Scientist: The target is YALI0A21098p from Yarrowia: MNTKELFGGALTALVPTSFADASQFRQVPDTQEVFVDDGPAEESLIFDILEKISDADDTAIKTHFGEIVAINGGESRIVTSEQLQGTEYPIWTCLGEQETKKWGKESEELTKVTICVALIRLEKVSTDIVISYNVLKGERAQEGYERLKEIAKSFKVNDWNLFG

The starting design is a 68-residue minibinder: DERAALEEYIRRRTRASRQLRGREEREEEREERRRRAREEFGEEEVEEIFERLFPSFGWYFALLLEEE

How does it sit?

Colleague: All structures and binding effects here are inferred by computation, not observed. The binder's first helix lies along target Leu50, Glu67 and Ile71, and the following loop reaches target Leu162. Its arginine-rich second helix meets the target around Ser23 and Glu33, its third covers target Phe25 and Val36, and its fourth touches target Ile71 and Trp103. This design is the parent until a step improves on it.

Scientist: What do p.Ala5Val, p.Tyr9His and p.Phe61Trp do?

Colleague: Predicted affinity is essentially unchanged, so the parent stays. In the first helix, His9 trades tyrosine's hydrogen bonds to target Gln32 and Asp48 for one to Glu67, while Val5 rests against target Glu67 and Ala70. Trp61 leaves target Ile71 for Arg26. Gains may offset losses.

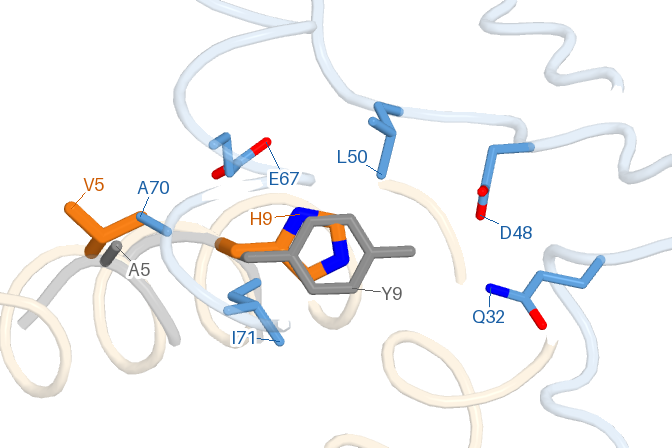
The p.Tyr9His and p.Ala5Val sites near target Gln32, Asp48, Glu67 and Ala70, with old side chains gray, new ones orange and target residues blue. Throughout, dashed lines are the polar contacts of just the one model drawn; only those that persist from model to model count as bonds in the text.

Scientist: And p.Arg21Tyr, p.Phe57Tyr and p.Tyr60Phe?

Colleague: They are predicted to weaken binding. Tyr21 keeps its backbone bond to target Leu162 but loses Gly164. In the loop before the fourth helix, Tyr57 gives up target Val113 and Leu136. Phe60 finds target Val34 and Ile46, apparently without compensating.

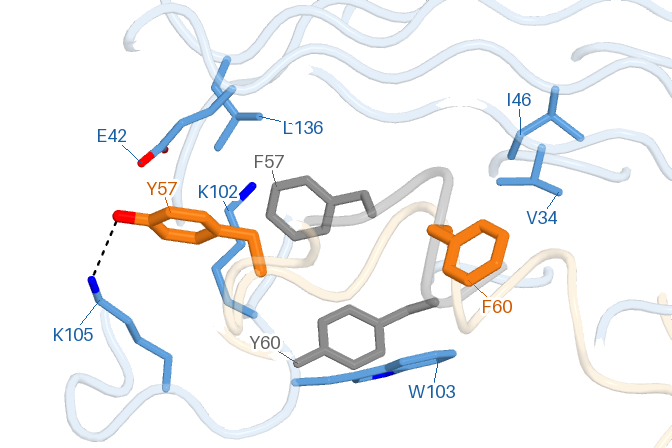
The p.Phe57Tyr and p.Tyr60Phe sites near target Val34, Ile46 and Leu136, with the old binder overlaid on the new pose.

Scientist: What about p.Arg26Phe with p.Ser56Arg?

Colleague: Predicted affinity falls. Binder Phe26 retains target Phe7 but sets a nonpolar ring against the charged Asp30. Arg56 loses serine's contact with target Leu136 and only grazes Trp103. Either could be responsible.

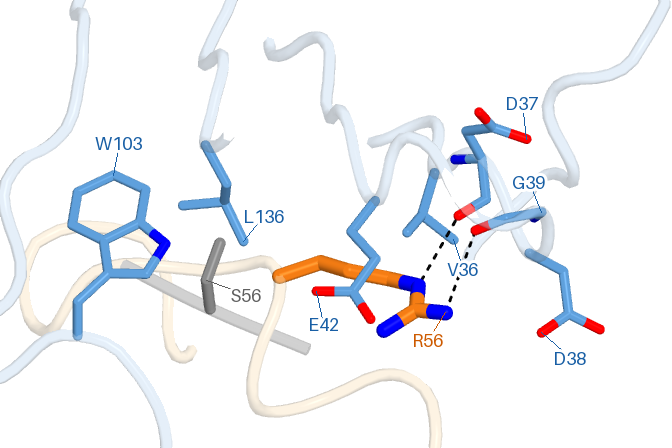
The p.Ser56Arg site near target Trp103 and Leu136.

Scientist: How do p.Tyr9Val and p.Arg30Lys fare?

Colleague: That design is expected to be a weaker binder. Val9 cannot hydrogen-bond through its side chain, and it loses target Gln32, Asp48 and Leu50. Lys30 loses the salt bridge to target Glu33 and the bond to Gln32's backbone, suggesting that charge alone cannot replace arginine's branched tip.

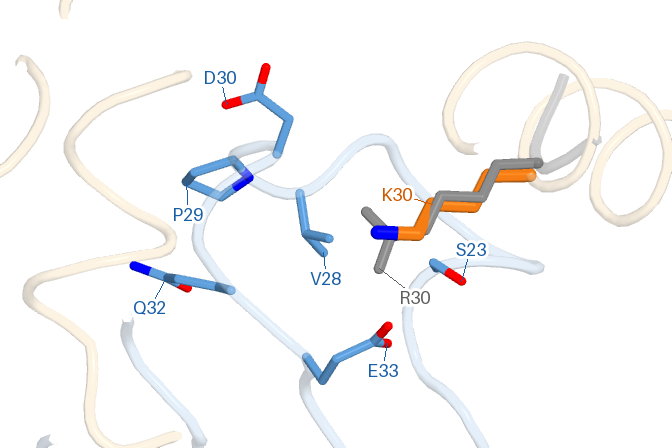
The p.Arg30Lys site near target Ser23, Gln32 and Glu33.

Scientist: Take p.Arg34Lys and p.Gly58Lys.

Colleague: Predicted affinity falls sharply. In the second helix, Lys34 loses arginine's hydrogen bond to the backbone of target Ser23, along with contacts to Phe25 and Gln27. Position 58 has no lasting contact either way, though replacing a glycine might strain its loop.

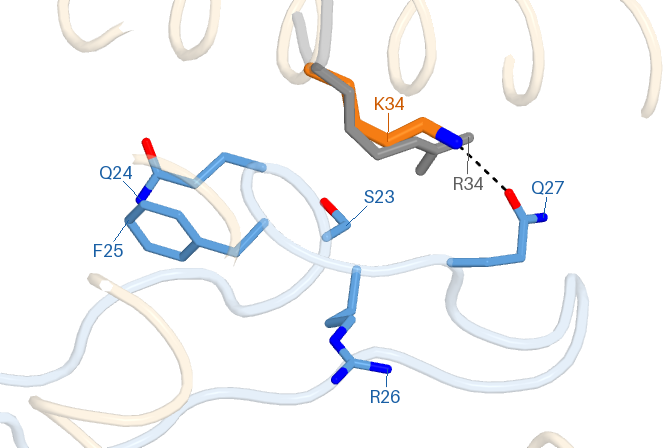
The p.Arg34Lys site beside target Ser23 through Gln27.

Scientist: And p.Arg34Gln with p.Leu65Met?

Colleague: The pair is predicted to weaken binding. Gln34 preserves the bond to target Ser23 but no longer lies along Phe25, Arg26 and Gln27, so arginine's length probably matters too. Neither residue at 65 holds on to the target.

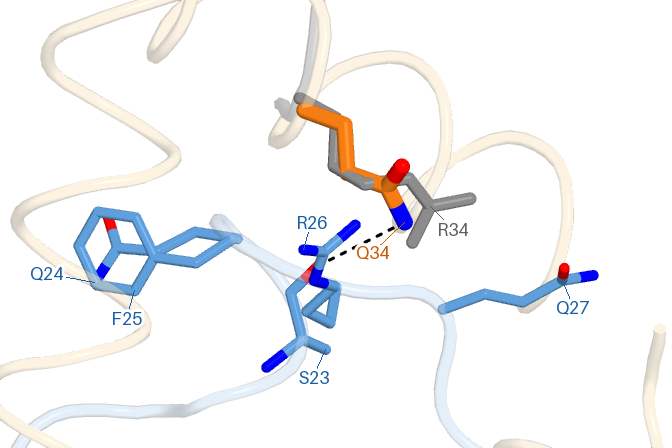
The p.Arg34Gln site beside target Ser23 through Gln27.

Scientist: What happens with p.Glu47Gln and p.Leu64Val?

Colleague: Predicted binding stays about level, and the parent is kept. Neutral Gln47 drops the salt bridge to target Arg26, and the shorter Val64 loses target Trp103. Both contacts look dispensable.

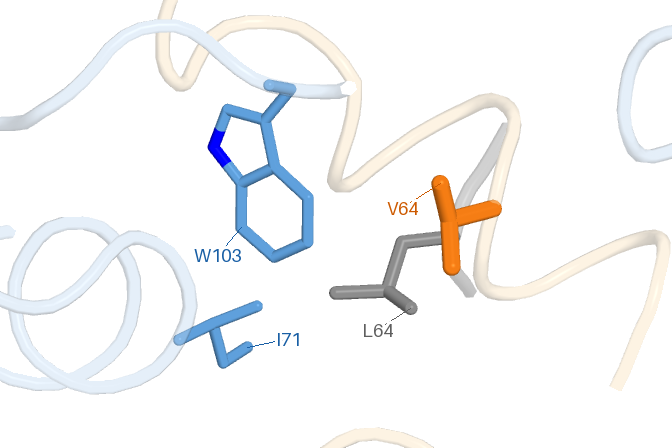
The p.Leu64Val site near target Ile71 and Trp103.

Scientist: Now p.Arg12Ile, p.Leu20Val and p.Ala62Val?

Colleague: This design is predicted to bind far more weakly. Ile12 loses the salt bridge to target Glu67 and the packing against Glu51 and Ile53. Val20 keeps target Ile49 and Leu162 but not Thr31, while Val62 stays peripheral. The first helix and its loop plausibly need the longer side chains.

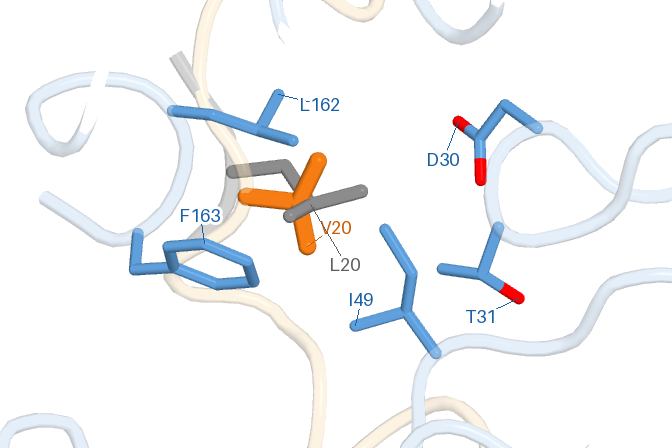
The p.Leu20Val site near target Thr31, Ile49 and Leu162.

Scientist: What of p.Arg30Leu, p.Phe57Gln and p.Ala62Leu?

Colleague: They are predicted to weaken binding greatly. Leu30 cannot make arginine's polar links to target Gln32 and Glu33, and Gln57 leaves the hydrophobic target Val113 and Leu136. Leu62 gains target Ile71 and Trp103, seemingly too little in return.

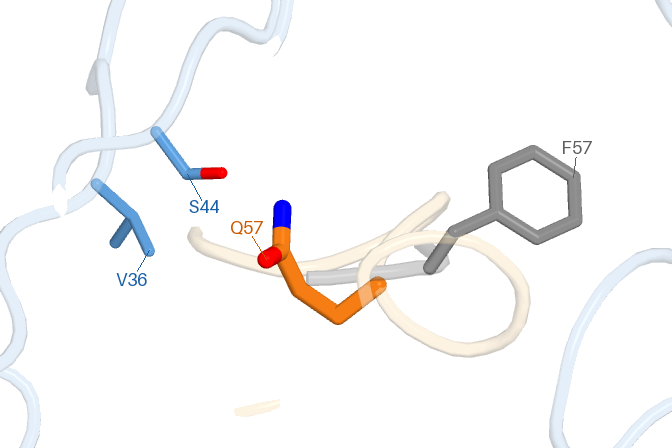
The p.Phe57Gln site near target Val36 and Ser44, with the old binder overlaid on the new pose.

Scientist: And p.Arg23Gln, p.Arg26Lys and p.Glu66Arg?

Colleague: Predicted affinity drops steeply. Gln23 exchanges a salt bridge with target Asp30 for a bond to Phe7's backbone, Lys26 pairs with target Glu33, and Arg66 finds no partner. Binder Arg21 also loses packing on target Asn161 and Leu162. These exchanges don't clearly explain so large a fall.

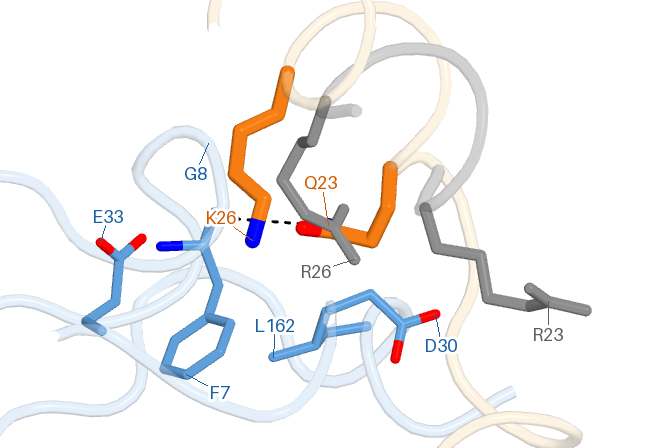
The p.Arg26Lys and p.Arg23Gln sites near target Phe7, Asp30 and Glu33.

Scientist: Consider p.Gln19Ala, p.Arg21Pro and p.Phe57Leu.

Colleague: The result is expected to be a much weaker binder. The backbone bonds from position 19 to target Gly164 and from 21 to target Leu162 both vanish. Proline has no amide hydrogen to donate, which may disrupt this pairing. Leu57 shifts from target Val113 and Leu136 to Val36.

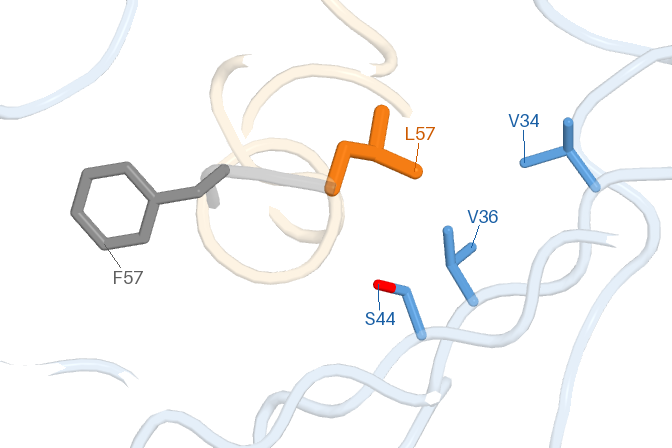
The p.Phe57Leu site near target Val34 and Val36, with the old binder overlaid on the new pose.

Scientist: How about p.Glu2Ser, p.Ala16Gly and p.Arg30Met?

Colleague: Predicted affinity falls a long way. Ser2 loses target Gly73, and Gly16 lacks the methyl group that sat against target Ile49 and Leu50. Met30 still touches target Ser23 but, like lysine and leucine, misses Gln32 and Glu33.

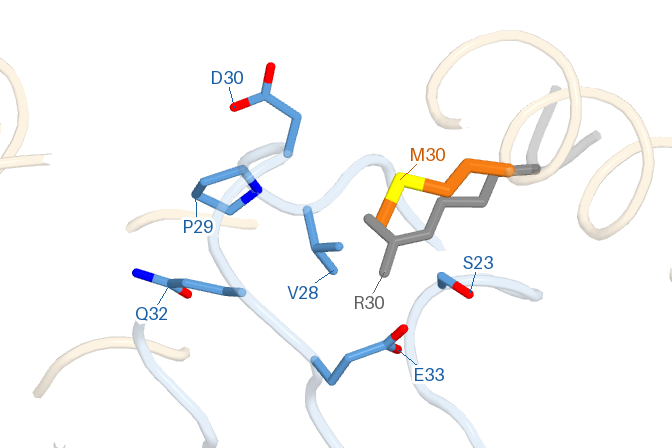
The p.Arg30Met site near target Ser23, Gln32 and Glu33.

Scientist: And p.Ala16Leu, p.Gln19Glu and p.Trp59Tyr?

Colleague: That combination is predicted to bind more weakly. Leu16 adds bulk without new partners, while Tyr59 gains target Ile71 and Asn72. Glu19 loses the backbone bond to target Gly164, perhaps repelled by the chain's terminal carboxylate.

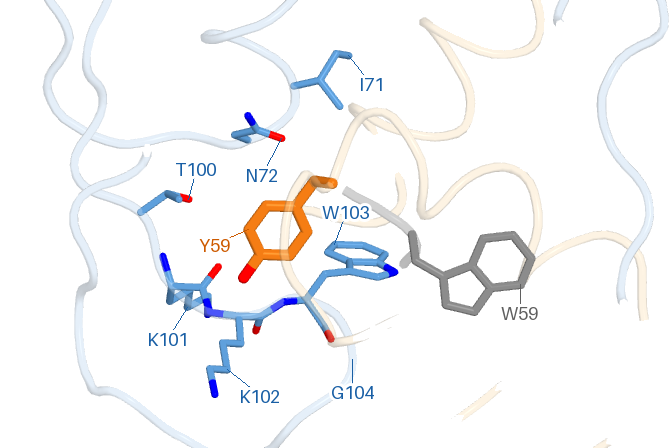
The p.Trp59Tyr site near target Ile71 and Asn72, with the old binder overlaid on the new pose.

Scientist: What do p.Arg13His, p.Arg33Asn and p.Pro55Arg do?

Colleague: They are predicted to weaken binding. His13 hydrogen-bonds to target Thr31 but leaves Pro29. Short, neutral Asn33 loses the salt bridge to target Asp21, and Arg55 loses proline's contact with target Glu42. The blame can't be apportioned.

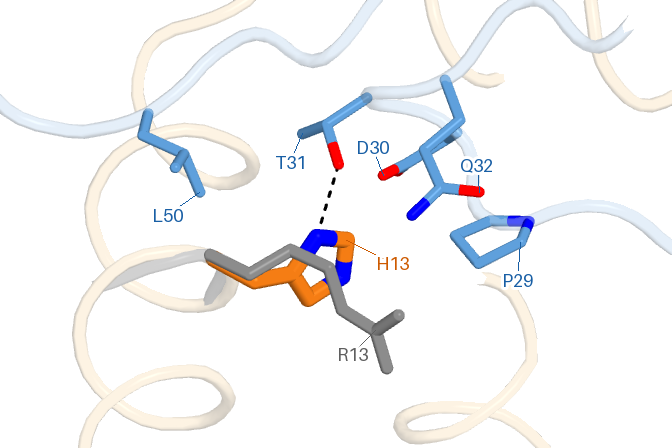
The p.Arg13His site near target Pro29 and Thr31.

Scientist: Then p.Tyr9Asp, p.Arg12Val and p.Phe57Ser?

Colleague: Predicted affinity falls. All the new side chains are smaller, none holds a steady contact, and the binder shifts on the target. Asp9 would also bring negative charge near target Asp48 and Glu67, a likely mismatch.

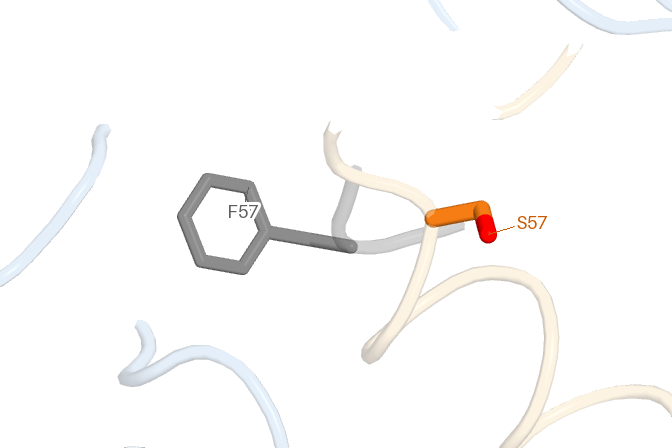
The p.Phe57Ser site, with the old binder overlaid on the new pose and no target residue near enough to draw.

Scientist: What about p.Phe50Trp, p.Phe57Leu and p.Gly58Pro?

Colleague: They are predicted to strengthen binding, and this design becomes the parent. Leu57 settles against target Val34 and Val36 and bonds backbone to backbone with Gly104. Pro58, where glycine had no partner, meets target Ile46 and Trp103. Trp50 keeps target Arg26 but loses Phe25. Proline may stiffen the loop in a shape that suits this hydrophobic patch. Leu57 also appeared in a design with much lower predicted affinity, so context matters.

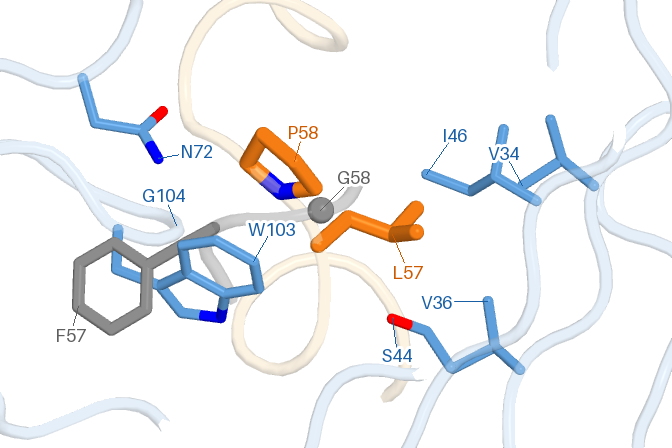
The p.Phe57Leu and p.Gly58Pro sites near target Val34, Val36, Ile46, Trp103 and Gly104.

Scientist: On that parent, p.Leu20Met, p.Arg34Glu and p.Leu65Phe?

Colleague: The design is expected to be a weaker binder. Met20 adds target Asp30, and Phe65 spreads from target Arg26 to Pro29. But Glu34 keeps only target Gln24, losing Ser23, Arg26 and Gln27, which again suggests that arginine suits this position.

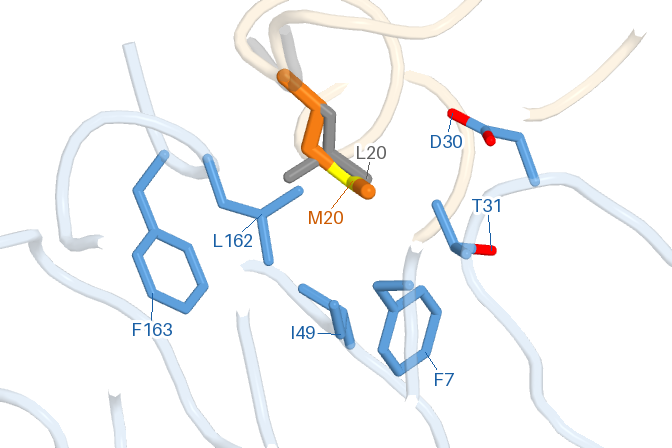
The p.Leu20Met site near target Asp30, Ile49 and Leu162.

Scientist: And p.Arg13Gln with p.Glu47Arg?

Colleague: Predicted affinity rises, so these mutations are carried forward too. Gln13 keeps target Pro29 but releases Thr31, and Arg47 loses the salt bridge to target Arg26. The direct contacts don't explain the gain. Indirect changes might: binder Tyr60 now hydrogen-bonds to target Gln32, and binder Arg38 no longer sits close to the like-charged target Arg26.

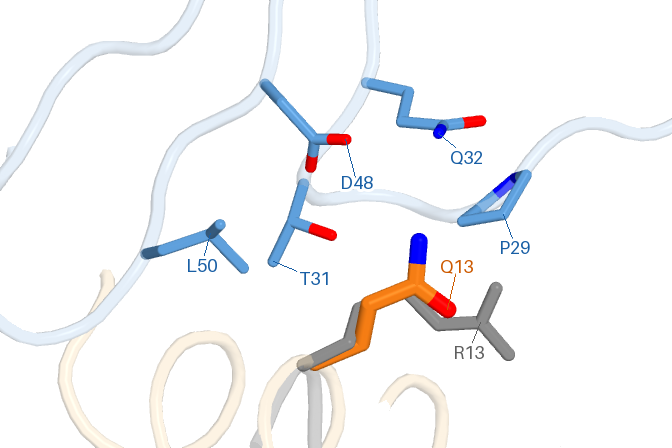
The p.Arg13Gln site near target Pro29, Thr31 and Gln32.

Scientist: Which design is best overall?

Colleague: That one, with p.Arg13Gln, p.Glu47Arg, p.Phe50Trp, p.Phe57Leu and p.Gly58Pro. It is predicted to bind far more tightly than the start, with a confidently modelled interface: DERAALEEYIRRQTRASRQLRGREEREEEREERRRRAREEFGEEEVREIWERLFPSLPWYFALLLEEE

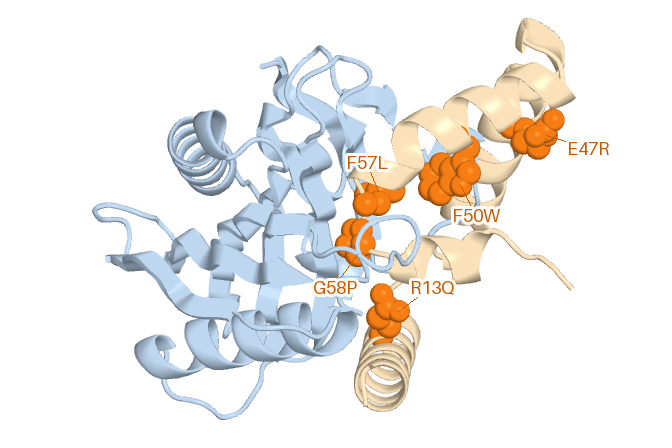
The final complex, with the target pale blue, the binder pale orange and side chains that differ from the start as orange spheres.

Scientist: So what does this target want?

Colleague: The mutations came in groups, so each preference is an inference. The predictions favor arginines at binder positions 12, 30 and 33, facing target Glu67, Glu33 and Asp21, and at 34, lying along target Ser23 to Gln27. They favor a hydrogen-bonding ring at 9, alanine at 16 against target Leu50, leucine at 20 against target Ile49, and a backbone at 21 free to pair with target Leu162. Leu57 with Pro58 suits the hydrophobic patch of target Val34, Val36, Ile46 and Trp103, while the salt bridge from 47 seems unnecessary. They disfavor replacing Arg30 or Arg34, even with lysine, shrinking 9 or 12 to a short side chain, proline at 21, and polar residues at 57.